Client: The target is the archaeal hydrogenase maturation factor HypA: MHDAVIAKSILRDLEQYGSIKKAYLEIGELFGIEPDHLLEHLKEVSDIEFDVVQSKSEVICKDCKFKGQANITMRMHDFVLYDCPKCGSSVEVIKGDKIIIVKVEK

The starting nanobody is: DVQLVESGGGSVQAGGSLRLSCAASGKLSNIKAVGWFRQAPGKEREGVAAGFVRRRTFYYADSVKGRFTVSLDNAENTVYLQMNSLKPEDTALYYCAAELPRSDNYDYPDNADYWGQGTQVTVSS

Consultant: All structures and binding outcomes here are computed predictions, with no experiment behind them.

Client: Numbering each chain sequentially, the first mutant is Lys32Tyr + Ala33Phe + Tyr59Phe + Ala98Phe. The binder's Lys32 forms a salt bridge with HypA's Asp83, and its Tyr59 rests on target Phe79 and Leu81. Both alanines only graze the target. Would this be considered affinity-maturing?

Consultant: No, predicted affinity erodes sharply, and no reliable binding arrangement emerges. Losing the salt bridge or crowding the alanine sites could be responsible, but the four mutations cannot be separated here.

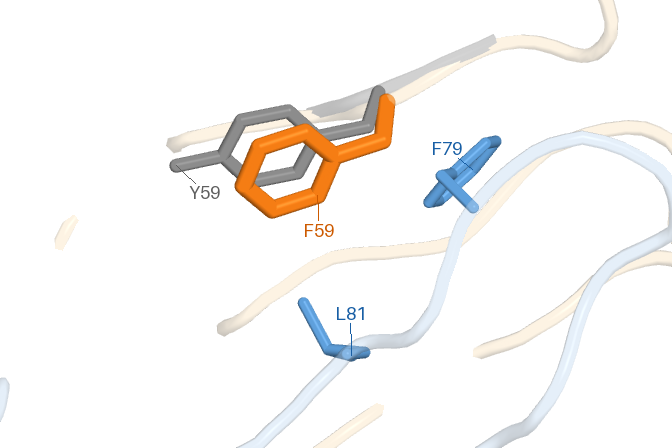
Tyr59Phe is overlaid on the earlier pose near target Phe79 and Leu81, with the old side chain gray, the new one orange and target residues blue. These views use one predicted model apiece and draw its polar contacts as dashes; the text counts only contacts that most of the models share.

Client: Asn111, in the binder's CDR3, has no consistent target contact. Would Asn111Gly be expected to raise or lower binding?

Consultant: Neither; predicted binding is unchanged, so the starting design remains the baseline. Glycine only brushes target Thr73 and Met74, and the asparagine side chain seems to contribute little in this design.

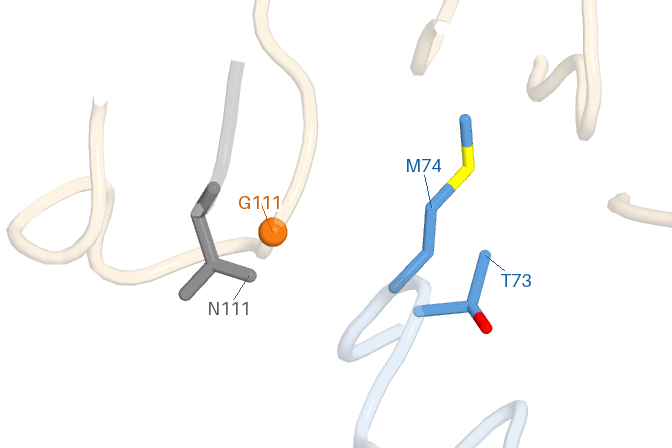
Asn111Gly is shown by target Thr73 and Met74, with the old binder overlaid on the new pose.

Client: If that same asparagine were changed by Asn111Ala, would binding suffer?

Consultant: No, it is expected to hold steady. The methyl group settles against target Met74, apparently too small a gain to matter, and Asn111 stays.

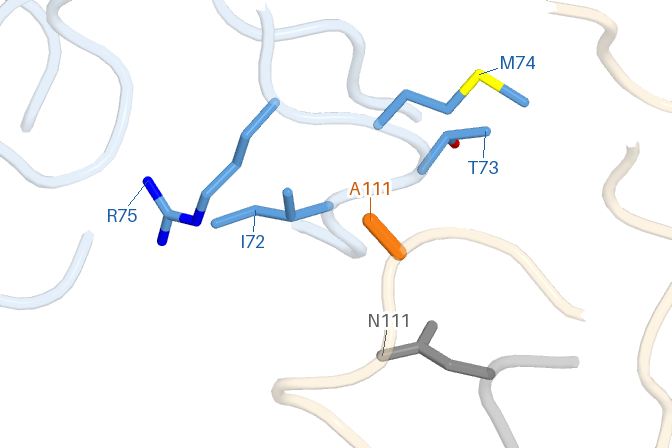
Asn111Ala is shown by target Ile72 through Arg75, with the old binder overlaid on the new pose.

Client: Phe52 in CDR2 lies against target Leu81 and Asp83. Would Phe52Val mature affinity?

Consultant: No, modelled affinity falls, and the binder's placement becomes uncertain. Valine is hydrophobic too, but probably too short to cover the surface the ring does.

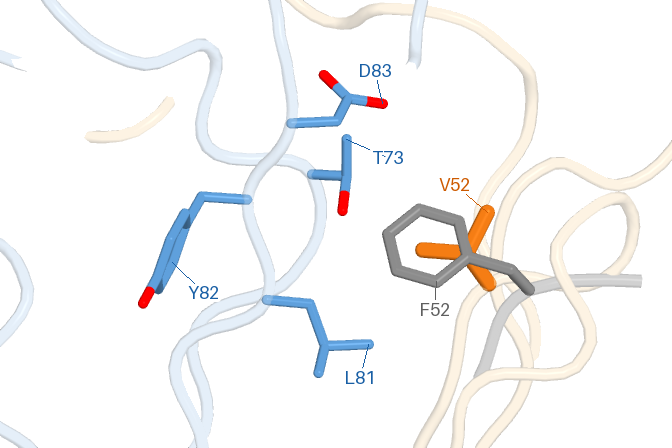
Phe52Val appears with target Thr73, Leu81, Tyr82 and Asp83.

Client: Ala50, also in CDR2, touches target Met76. Would Ala50Phe raise or lower binding relative to the baseline?

Consultant: Lower it, the predictions say, with no dependable complex. Alanine already reaches the methionine, so there may be no room for a ring.

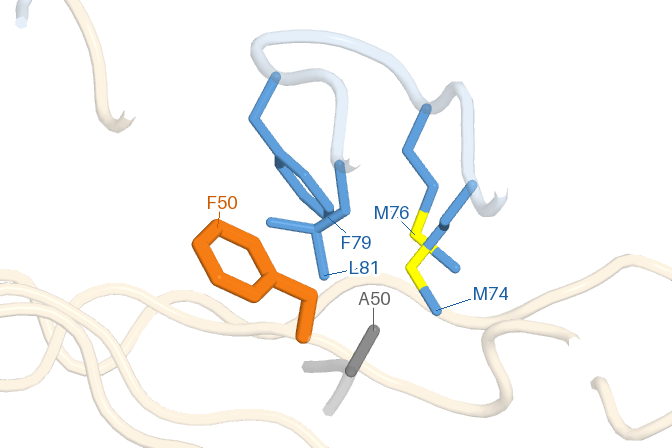
Ala50Phe appears with target Met74, Met76, Phe79 and Leu81.

Client: Val34 in CDR1 just skims target Met74. Would binding suffer with Val34Phe?

Consultant: No, computed binding holds steady, and valine stays. The larger ring also only skims Met74, so its bulk seems to add no useful contact.

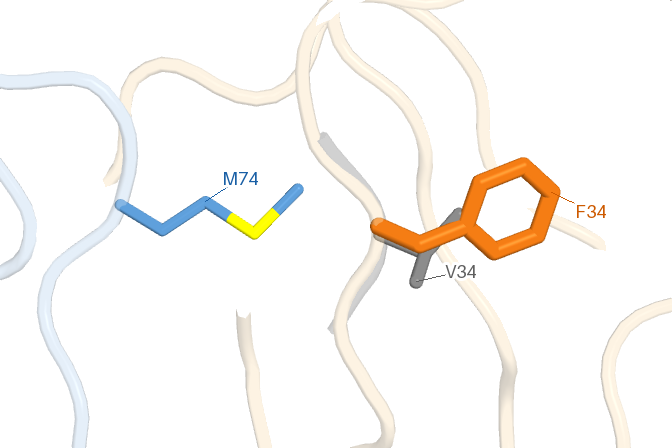
Val34Phe is drawn beside target Met74.

Client: Next is Tyr59Phe + Asp104Ser + Tyr106Thr + Asp110Glu. Tyr59 in CDR2 sits on target Phe79 and Leu81, while the three CDR3 residues make no lasting contact. Is this affinity-maturing?

Consultant: Yes, predicted affinity improves, and all four mutations enter the baseline. Phe59 keeps the same hydrophobic partners, Thr106 grazes target Asn71 and Ile72, and Ser104 and Glu110 remain unengaged. These contacts don't explain the gain, and no single mutation can take the credit.

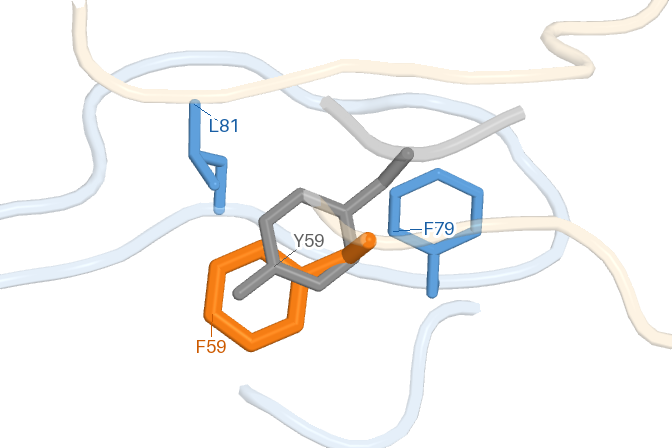
Tyr59Phe is drawn against target Phe79 and Leu81.

Client: Arg55 in CDR2 hydrogen-bonds to the backbone of target Gly88. Would Arg55Pro raise or lower binding?

Consultant: It is expected to lower it greatly, leaving no trustworthy docking. Proline cannot donate that hydrogen bond, and its rigid backbone may also distort the loop.

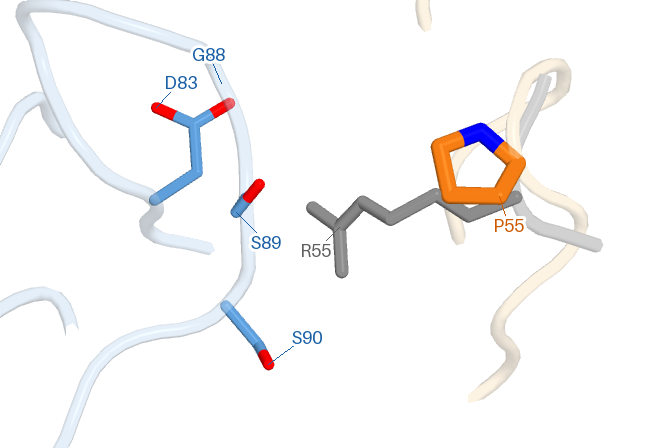
Arg55Pro appears with target Asp83, Gly88, Ser89 and Ser90.

Client: Asp107 in CDR3 has no regular partner on HypA. Would Asp107Glu hurt binding?

Consultant: No, predicted binding holds, and the baseline stands. Glutamate keeps the charge and likewise finds no partner, which probably explains the indifference.

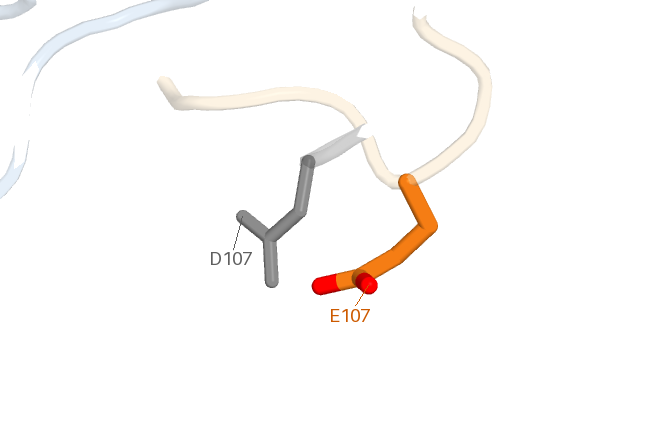
Asp107Glu is shown with no target residue near enough to draw.

Client: Gly51 in CDR2 lightly brushes target Leu81. Would Gly51Pro count as affinity-maturing?

Consultant: No, computed affinity drops steeply, and the binder finds no convincing placement. Proline restricts the backbone and removes an amide hydrogen, which could displace the binder's neighboring contact residues, Ala50 and Phe52.

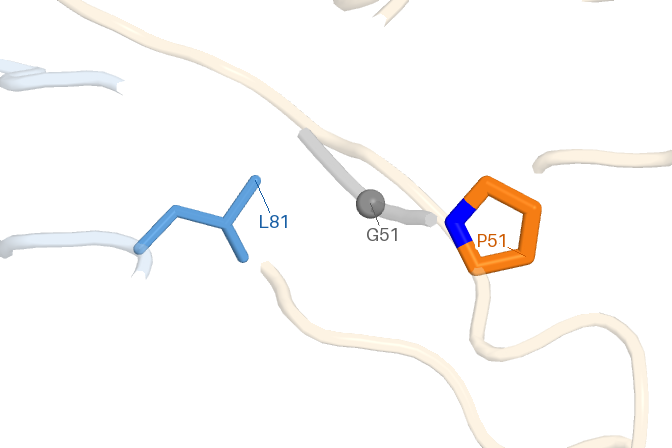
Gly51Pro is overlaid on the earlier pose beside target Leu81.

Client: Glu99 in CDR3 leans on target Thr73. Would Glu99Arg raise or lower binding?

Consultant: Raise it by a large margin, according to the predictions, so Arg99 joins the baseline. It still leans on Thr73 and now hydrogen-bonds to that residue's backbone. Arginine offers long reach and donor groups that glutamate lacks, which may suit this target strand, though the charge reversal could also contribute.

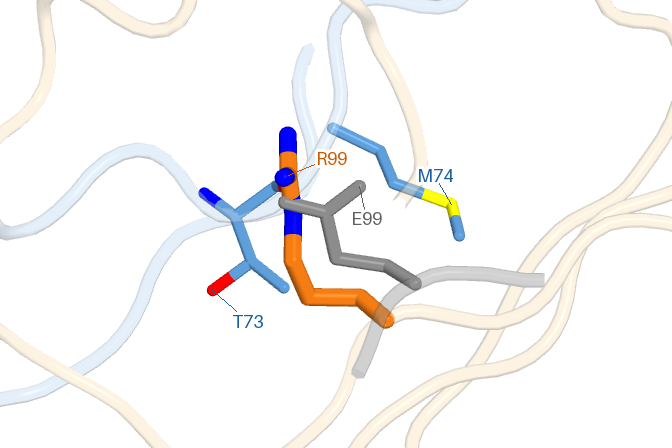
Glu99Arg appears with target Thr73 and Met74.

Client: In this baseline, the binder's Ser104 grazes target Asn71. Would binding suffer with Ser104Lys?

Consultant: No, it is expected to stay level, and serine is kept. Lysine makes no persistent contact, suggesting this position is peripheral.

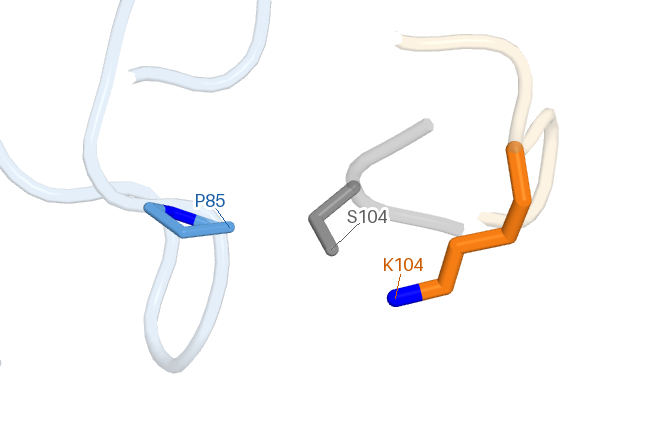
Ser104Lys is shown near target Pro85, with the old binder overlaid on the new pose.

Client: The binder's Thr106 now has no stable contact. Would restoring tyrosine with Thr106Tyr mature affinity?

Consultant: No, predicted affinity stays flat, so threonine remains. Tyrosine does rest against target Ile72, but an added contact need not bring a net benefit.

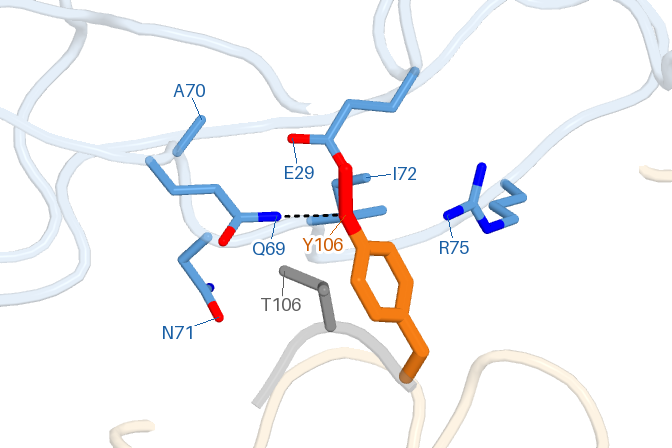
Thr106Tyr appears with target residues including Asn71, Ile72 and Arg75.

Client: Consider Lys32Arg + Ala33Asp + Gly51Lys + Arg55Gly. Lys32 touches target Thr73 and pairs with Asp83, while Arg55 bonds to target Gly88 and lies along Ser89 and Ser90. Ala33 and Gly51 make only glancing contact. Would binding rise or fall?

Consultant: It is predicted to fall heavily, with no well-defined complex. Removing the Arg55 side chain or placing new charges near HypA's hydrophobic Leu81 might do the damage, but no one cause is isolated.

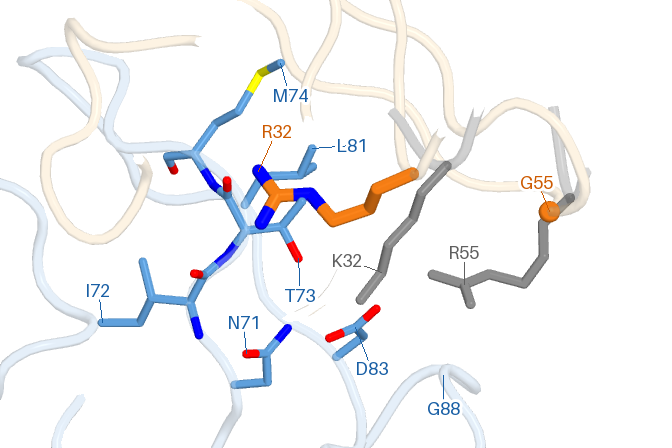
Lys32Arg + Arg55Gly is overlaid on the earlier pose near target residues including Thr73, Leu81, Asp83 and Gly88.

Client: Ala112 in CDR3 scarcely reaches target Met74. If Ala112Val were made, would binding suffer?

Consultant: No, modelled binding actually improves, and Val112 is carried forward. It fits against Met74, plausibly filling a small hydrophobic gap. Elsewhere, binder Glu44 gains a hydrogen bond to target His77, and binder Glu110 pairs backbone to backbone with target Arg75. Against that, binder Glu46 approaches the similarly charged target Asp78, binder Ala61 leaves that aspartate, and Arg99 loses its bond to the target backbone. The gain may therefore reflect a wider resettling.

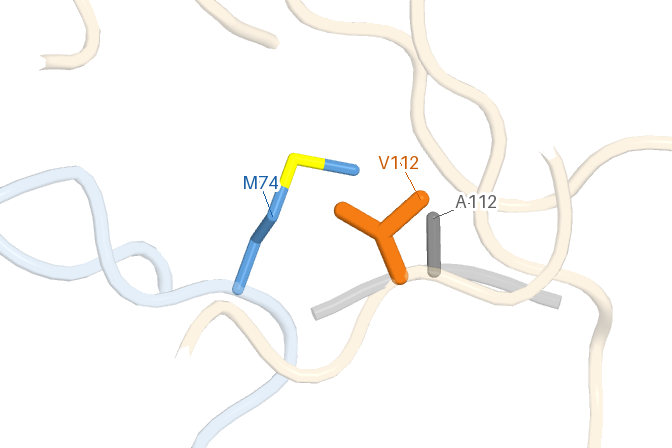
Ala112Val is drawn beside target Met74.

Client: The binder's Phe52 now covers target Thr73, Leu81 and Asp83. Would Phe52Tyr be affinity-maturing?

Consultant: No, computed affinity stays flat, and phenylalanine is retained. Tyrosine still covers Leu81 and Asp83, adding hydrogen bonds to target Asp83 and the Tyr82 backbone, while binder Lys32 gains one to target Thr73. Such bonds may only repay the cost of taking polar groups out of water.

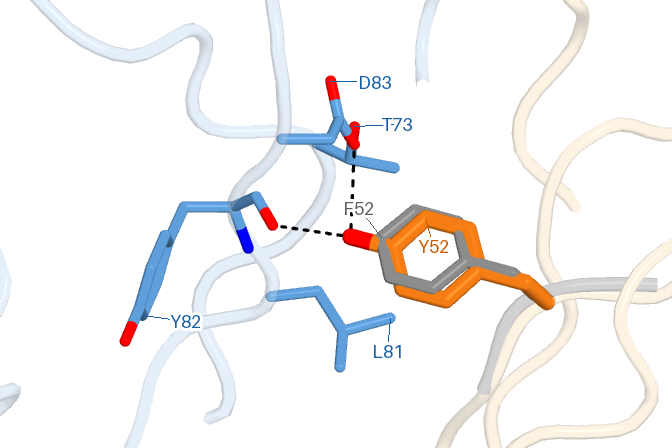
Phe52Tyr appears with target Thr73, Leu81, Tyr82 and Asp83.

Client: Back at the binder's Gly51, which skims target Leu81, would Gly51Phe raise or lower binding?

Consultant: Neither, by the predictions, so glycine stays. The ring merely skims Leu81 too, and binder Arg55 loses its bond to target Gly88 without evident cost. This suggests that proline's trouble here was backbone geometry more than size, and that Arg55Pro cost more than a hydrogen bond.

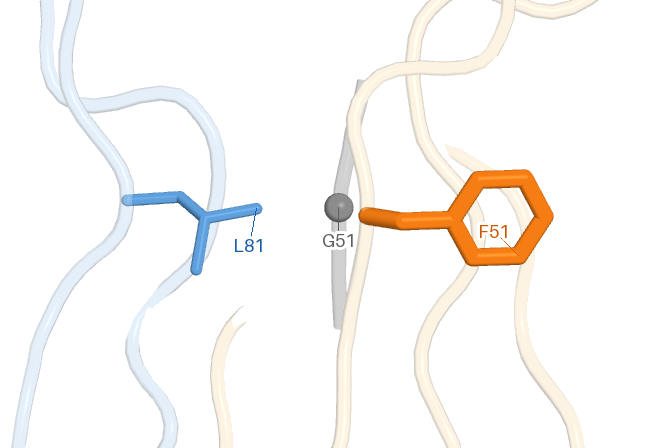
Gly51Phe is drawn beside target Leu81.

Client: What about Val34Arg + Gly35Ser + Pro109Phe + Asn111Leu? Val34 and Gly35 brush target Met74, Gly35 also brushes Met76, and Pro109 grazes target Arg75. Asn111 now hydrogen-bonds to the backbone of target Ile72 and Thr73. Would binding suffer?

Consultant: Yes, predicted binding suffers badly, and no credible docking remains. Leucine cannot make asparagine's side-chain bonds, and arginine may fit poorly near the methionines, though any of the four could contribute.

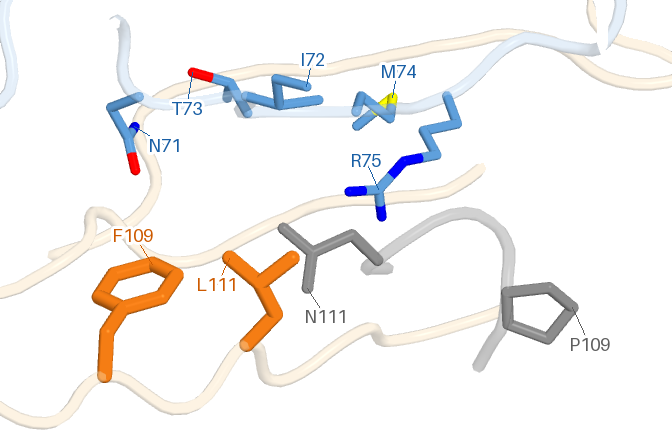
Pro109Phe + Asn111Leu is overlaid on the earlier pose along target Asn71 through Arg75.

Client: Phe52Lys replaces the binder's ring over target Thr73, Leu81 and Asp83. Would that mature affinity?

Consultant: No, it erodes predicted affinity. Lysine forms a salt bridge with target Asp83 and bonds to the Gly88 backbone, but gives up the packing against Thr73 and Leu81. Binder Arg55 also loses target Gly88 and Ser89, and binder Glu44 loses its bond to target His77. A charge pair apparently cannot replace the ring's broad contact.

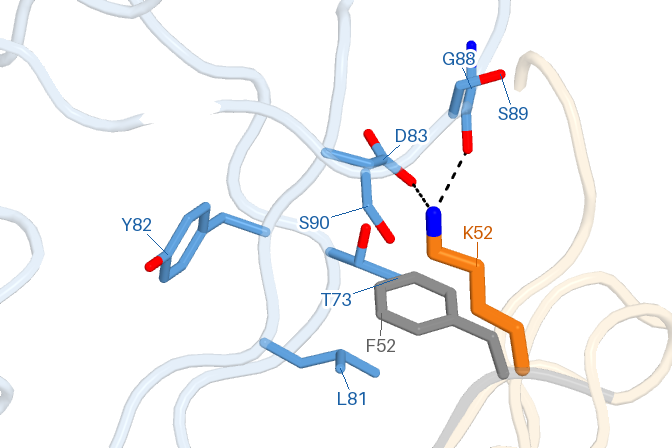
Phe52Lys appears with target residues including Thr73, Leu81, Asp83 and Gly88.

Client: Which design comes out best overall?

Consultant: The one carrying Tyr59Phe + Glu99Arg + Asp104Ser + Tyr106Thr + Asp110Glu + Ala112Val. It is predicted to bind far better than the start, with a confidently modelled interface. Its sequence is: DVQLVESGGGSVQAGGSLRLSCAASGKLSNIKAVGWFRQAPGKEREGVAAGFVRRRTFFYADSVKGRFTVSLDNAENTVYLQMNSLKPEDTALYYCAARLPRSSNTDYPENVDYWGQGTQVTVSS

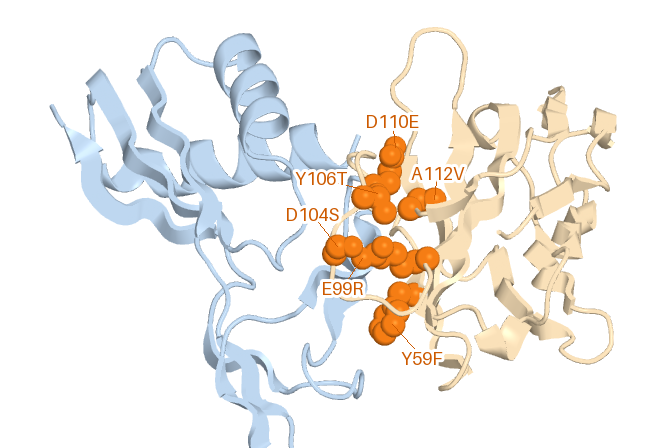
The final complex shows the target in pale blue and the binder in pale orange, with side chains that differ from the start as orange spheres.

Client: So what does HypA want from a binder?

Consultant: The predictions favor close coverage of its Thr73, Met74, Met76, Phe79 and Leu81. On the binder, the clearest gains come from arginine at 99, against target Thr73 and Met74, and a compact hydrophobic valine at 112, against Met74. Position 52 does best with an aromatic ring, either phenylalanine or tyrosine, and position 50 with a small side chain. Binder Phe37 and Phe59 complete the hydrophobic contact.

Around that patch, the modelled interface uses binder Lys32 for a salt bridge to target Asp83, binder Arg55 along the target's Gly88 loop, and binder Glu44 at target His77. The binder's Gly47, Glu110 and Asn111 hydrogen-bond to the target backbone. The individual value of these polar contacts is less certain.

The predictions disfavor proline at 51 or 55, a bulky ring at 50, and valine or lysine at 52. They also go against the combinations that replace Lys32 or Asn111 while enlarging residues at 33 to 35, and offer no reward for the single swaps at the peripheral positions 104, 106 and 107.